# Side-chain substitutions in a minibinder against bacterial inorganic pyrophosphatase

The target is a bacterial inorganic pyrophosphatase.

Target sequence: MNLEKIGHGESPDKVHALIEIPYGSNIKYELDKESGAIWVDRVMYSAMFYPANYGFVPNTLAADGDPADIMVLCDYPVVPGSVIKCRLIGVLVMEDESGMDEKLLAVPVSKVDPTYDHITTIEDLPKHTLDKIKNFFETYKILEPNKWVKVKEYKGKEEAEKILEEAIQNYK

Starting binder sequence: VSEAEIEELREKAIRAFRSLIKKIRDAAERLRDAGGNPNDPSVRRAMEKVTRAYKFFMKWARKYLEALQ

Backbone model:
């Protein structure tokens, strides 16, 4: 797996998301950069399932020094290690024991999956979908000692673009 | 360098430092879970995250110190 060749794509409308954890998974998969394999890192302690396909944008460094995290909304799980072209629609802002954290939110580009063509911003998503994602992040670490998450708010596409552009610049 | 720019650099350095501390704690936990085996794949992955977080913290710490000159 060659992350440099994959790259970050074109912010904000043709972003490359490398998916580690498929929608519906109770297993935390993680890319091992040294071997290039997708490892099973841990089965979650909680009986919860990821509410979206979850991964990162290659060749980025978010404010915490990790690649920028991204959720891609799709009705189906994608195979761990898949790269999907997507467009940003917003960001979920939260805080945990290490400080502030941001999760980018995107939908597939129309060529990949036209199902979400009517979704442009966070407000276009069903409220219950947003509530499920929020609830997941508020609770998924609850059985882990000394770990907590406080979800703050969803922000729009402009803030997501700013976060991703900064992460792209941080990598250079 | 403006006072606002110095504050921004300080915030970035502090946020990177908090991330580094979290990754060190995680690596220690994984080492204990592995019975002290440093070659366990989970420990190795955690240590790589420590290394990257350290480099990122040092990048922002140096920029902050340069701005104070």

Every structure and outcome here comes from computational prediction, and none is measured.

## Trial 1: E11→K and K23→H

On the binder's first helix, E11 has no consistent contact with the target, while K23 forms a salt bridge with target D66. If you try E11→K and K23→H together, what do you anticipate for binding?

Result: A predicted improvement, and this design becomes the baseline. H23 hydrogen-bonds to target D66, while K11 finds no partner. Binder K22 switches its salt bridge from target D96 to D66 and leaves the like-charged target K141, and binder R52 gains contacts with target L61 and G65. This rearrangement may explain the gain, though the trial cannot separate the two substitutions.

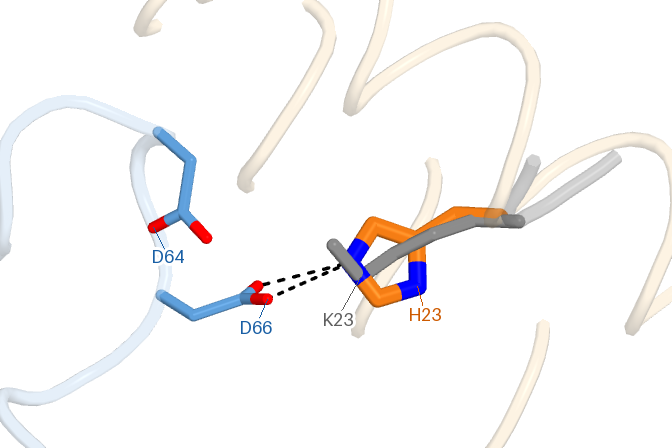
Binder K23→H beside target D64 and D66, with the old side chain gray, the new one orange and target residues blue. Throughout, dashed lines are the polar contacts of just the one model drawn; the text counts only contacts that most of the models share.

## Trial 2: R52→T

On the second helix, binder R52 lies against target L61 and P67, hydrogen-bonds to the G65 backbone and pairs with D66, though it sits near the positive K33. Is R52→T likely to reinforce the interaction?

Result: No, it is predicted to undermine it, so R52 stays. Threonine only grazes target L61 and G65, and binder R45 loses its salt bridge to target D41. A short, neutral side chain probably cannot replace arginine's reach and charge.

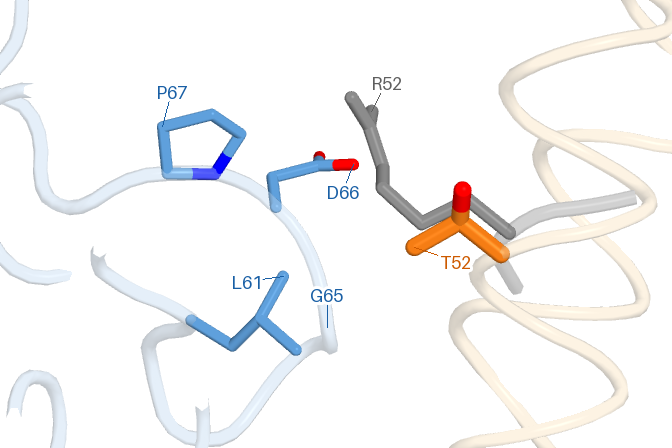
Binder R52→T with target L61, G65, D66 and P67.

## Trial 3: S19→Y

Binder S19, on the first helix, nestles against target D64 and hydrogen-bonds to its backbone. Would you call the S19→Y variant a stronger or weaker binder?

Result: Much weaker in the prediction, and serine is retained. Tyrosine reaches target S98 and the M100 backbone but gives up the D64 hydrogen bond, and binder K22 and H23 lose their bonds to target D66. The bulky ring seems to disturb a close fit.

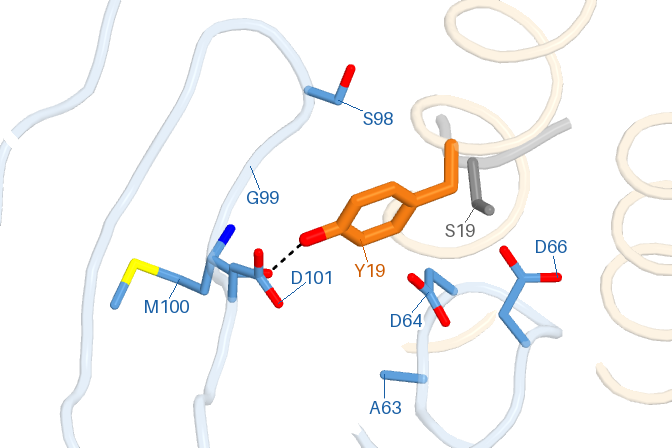
Binder S19→Y with target D64, D66, S98 and M100.

## Trial 4: H23→K and T51→V

Binder H23 hydrogen-bonds to target D66, while T51, on the second helix, makes no lasting contact. Does a variant with H23→K and T51→V represent an improvement?

Result: No, a predicted regression, and neither is kept. K23 forms a salt bridge with target D66, and V51 stays unengaged. Binder K22 returns to target D96, and binder R52 loses its contacts with target L61 and G65. This reversal of the earlier rearrangement points to position 23, although V51 could contribute.

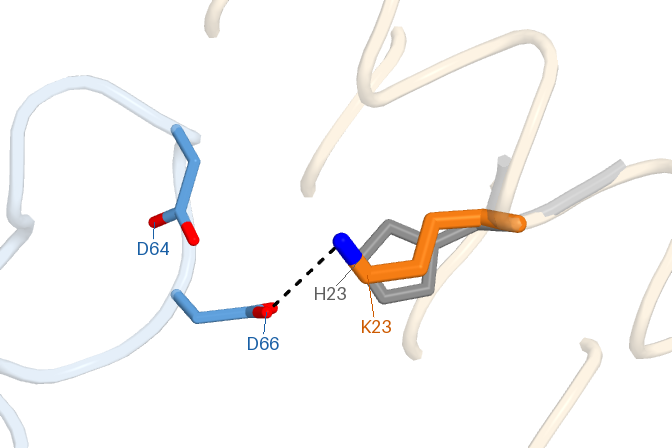
Binder H23→K with target D64 and D66.

## Trial 5: R18→K

Binder R18, on the first helix, just brushes target S98 and G99. What happens to binding when the binder carries R18→K?

Result: Predicted binding stays about level, and the baseline keeps R18. Lysine still skims target S98. Exchanging one long, positive side chain for another probably matters little at so light a contact.

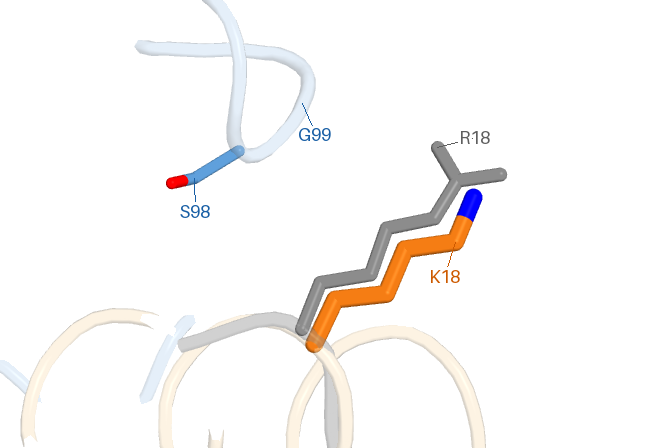
Binder R18→K with target S98 and G99.

## Trial 6: P41→I

Binder P41, on the second helix, rests against target W39. If you try P41→I, what outcome do you expect?

Result: A decline in predicted binding, so proline remains. Isoleucine also meets target W39, and the contacts do not explain the difference. Proline's constraint on the backbone may help, but that is conjecture.

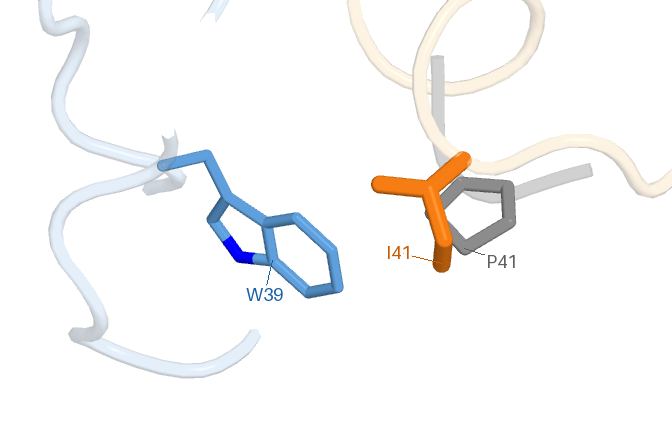
Binder P41→I with target W39.

## Trial 7: E48→Q

Binder E48, on the second helix, holds its negative charge near target D32. Is E48→Q likely to reinforce the interaction?

Result: Yes, the modelled interaction is reinforced, and Q48 joins the baseline. Glutamine hydrogen-bonds to target D32 and leans against E34. It is about the size of glutamate but carries a neutral amide that can donate hydrogen bonds, so it probably turns a repulsion into an attraction.

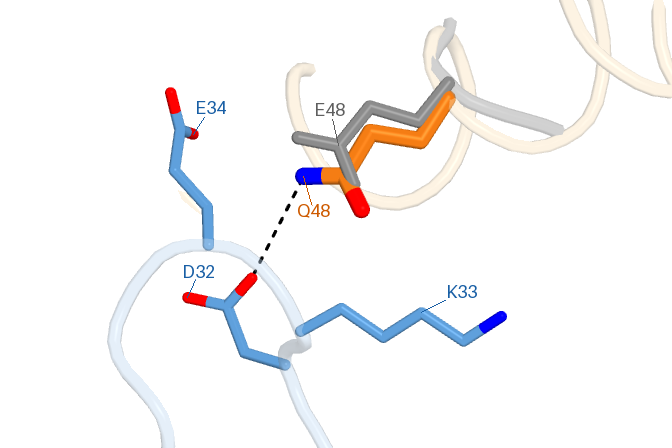
Binder E48→Q with target D32, K33 and E34.

## Trial 8: R15→Y

On the first helix, binder R15 lies along target A63 and M100, hydrogen-bonds to the M100 backbone and forms a salt bridge with E102. Would R15→Y make a stronger or weaker binder?

Result: Far weaker, as computed, and R15 stays. The variant cannot be placed reliably on the target, so its contacts are unknown. Tyrosine presumably cannot supply arginine's combination of flexible reach and positive charge.

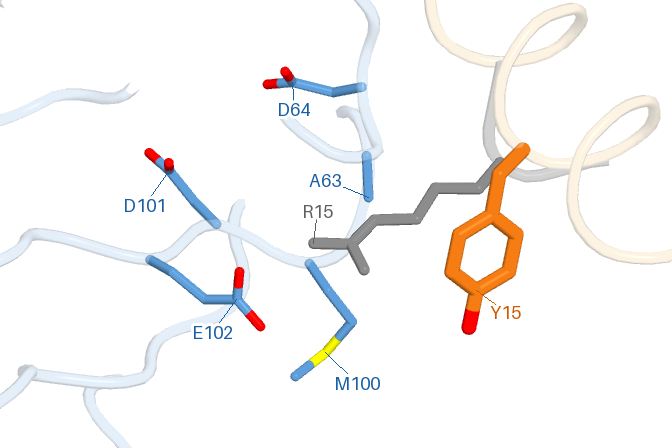
Binder R15→Y with target A63, M100 and E102.

## Trial 9: R45→L

Binder R45, on the second helix, forms salt bridges with target E30 and D41 and presses against D32 and W39. Does R45→L improve binding?

Result: No, the prediction is a regression, and the baseline stands. Leucine touches target E30 and D32 but loses the salt bridges and the W39 contact. Binder R30 picks up a bridge to target E30, apparently too little to compensate for placing a hydrocarbon among acids.

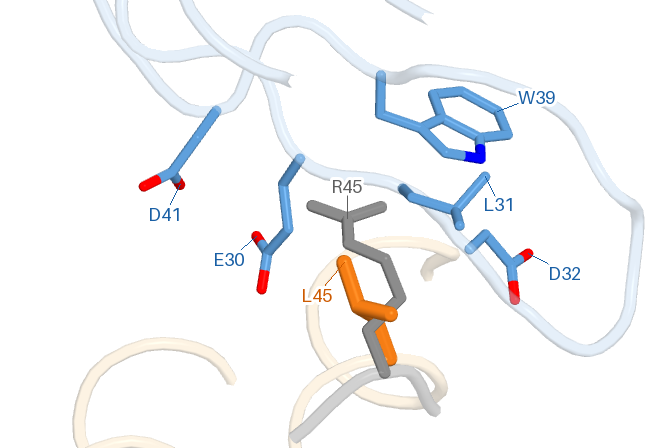
Binder R45→L with target E30, D32, W39 and D41.

## Trial 10: H23→K

Binder H23 still hydrogen-bonds to target D66. What happens to binding when H23→K is the only substitution?

Result: Predicted binding deteriorates, so histidine is kept. K23 pairs with target D66, binder K22 moves back to target D96 near K141, and binder R52 again lets go of target L61 and G65. This time the effect belongs to position 23 alone. Lysine may compete for the aspartate where histidine shares it, so a new salt bridge can cost more than it brings.

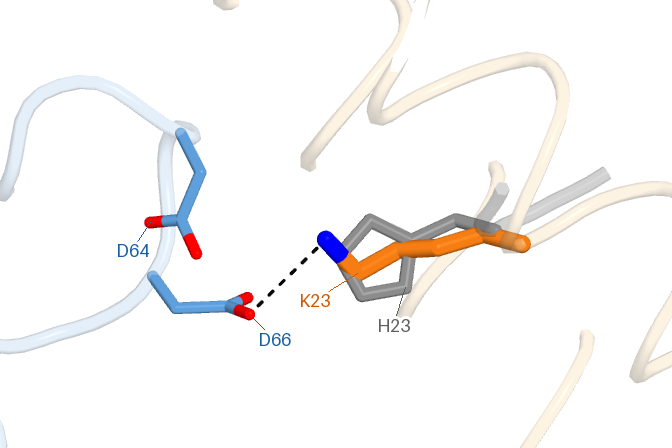
Binder H23→K beside target D64 and D66.

## Trial 11: R52→F

Binder R52 combines nonpolar contacts at target L61 and P67 with polar bonds to G65 and D66. If you try R52→F, what do you anticipate?

Result: A steep decline in predicted binding, and the substitution is dropped. No dependable bound arrangement emerges, so there are no new contacts to inspect. Phenylalanine offers bulk without charge or a side-chain hydrogen-bond donor, which suggests that nonpolar contact alone is insufficient here.

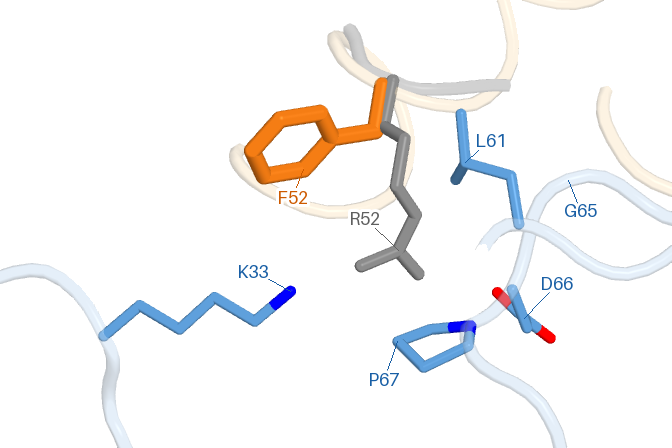
Binder R52→F with target L61, G65, D66 and P67.

## Trial 12: R52→E

Binder R52 has charged target neighbours of both signs, the positive K33 and the negative D66. Is reversing its charge with R52→E likely to reinforce the interaction?

Result: No, the modelled interaction is severely undermined, and arginine stays. Glutamate does form a salt bridge with target K33, but loses the contacts with L61, G65, D66 and P67. Holding that loop appears to be worth much more than relieving the repulsion.

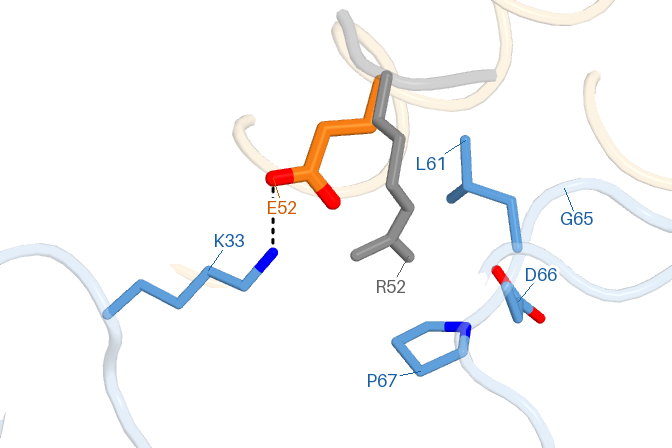
Binder R52→E with target K33, L61, G65, D66 and P67.

## Trial 13: A53→T

Binder A53, on the second helix, has no regular partner on the target. Would you expect A53→T to give a stronger or weaker binder?

Result: Stronger, by prediction, and T53 enters the baseline. Threonine settles against target G65. Binder R18 also gains contact with target S98, while binder R52 loses contact with target P67. The slightly larger side chain plausibly fills space beside the glycine, whose backbone is easy to approach.

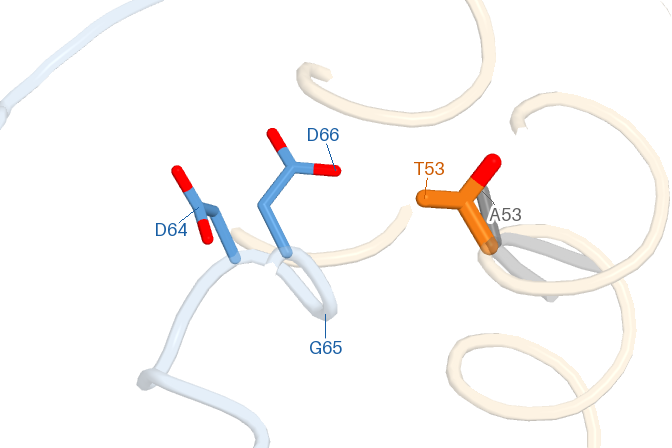
Binder A53→T with target D64, G65 and D66.

## Trial 14: F56→Q

Binder F56, on the second helix, spreads across target L61, A63, D64, G65 and N170. Does the F56→Q variant represent an improvement?

Result: No, a large predicted regression, so F56 remains. Glutamine touches target G65 and hydrogen-bonds to N170 but leaves the rest of that surface, and binder K22 loses its bridge to target D66. The broad ring probably seats this loop in a way that a slender polar chain cannot.

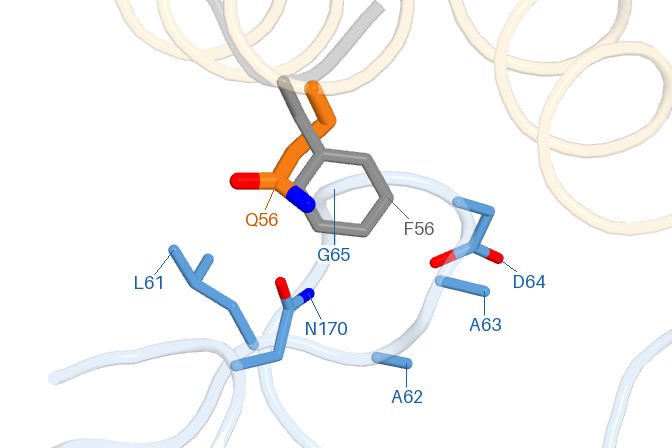
Binder F56→Q with target L61, A63, D64, G65 and N170.

## Trial 15: R45→N

Binder R45 bridges target E30 and D41 while lying against D32 and W39. What happens to binding with R45→N?

Result: Binding is predicted to deteriorate, and R45 is retained. Asparagine manages only a hydrogen bond to target E30. Binder Q48 and K59 also lose their hydrogen bonds to target D32 and N170, respectively. With both leucine and asparagine falling short, the position seems to favor length and positive charge.

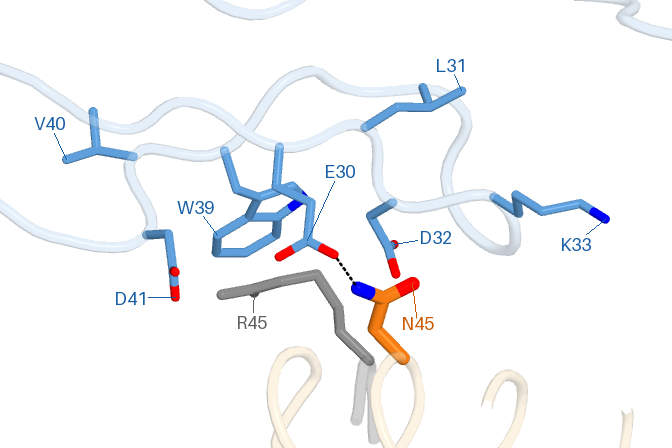
Binder R45→N with target E30, D32, W39 and D41.

## The design with E11→K, K23→H, E48→Q and A53→T

The best design overall is the baseline from trial 13, which carries these four substitutions and is predicted to bind far better than the starting binder.

Final binder sequence: VSEAEIEELRKKAIRAFRSLIKHIRDAAERLRDAGGNPNDPSVRRAMQKVTRTYKFFMKWARKYLEALQ

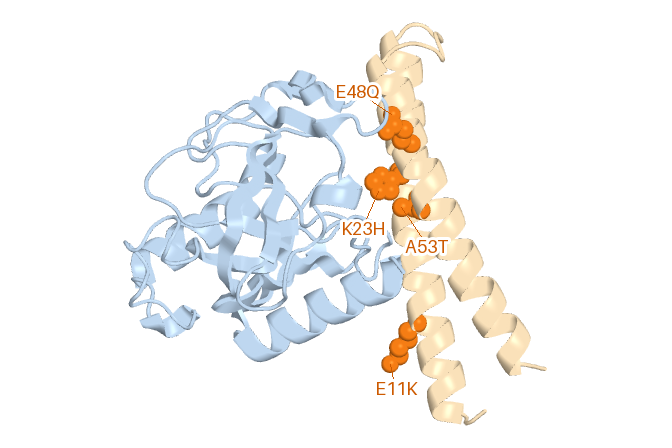
The whole final complex, with the target pale blue, the binder pale orange and the side chains that differ from the start as orange spheres.

## What does this target want from a binder?

The predictions favor long, positive side chains that reach the target's acids while lying against neighbouring residues: binder R15 at target E102, binder R45 at target E30 and D41, and binder R52 at target D66. They also favor selective placement of charge. Histidine does better than lysine at binder position 23, and neutral glutamine does better than glutamate at position 48.

Along the target loop from L61 to P67, the predictions favor a close fit from the binder, with a small hydrogen-bonding serine at 19, threonine at 53 and a broad aromatic ring at 56. Proline is preferred to isoleucine at binder position 41, against target W39. Binder position 18 accepts arginine or lysine, and the contribution of K11 on its own is untested.

The changes to avoid, on these predictions, are bulk at binder position 19, lysine at 23, an acid at 48 or 52, and giving up the extensive contacts of R15, R45, R52 or F56, even in return for a new hydrogen bond or salt bridge.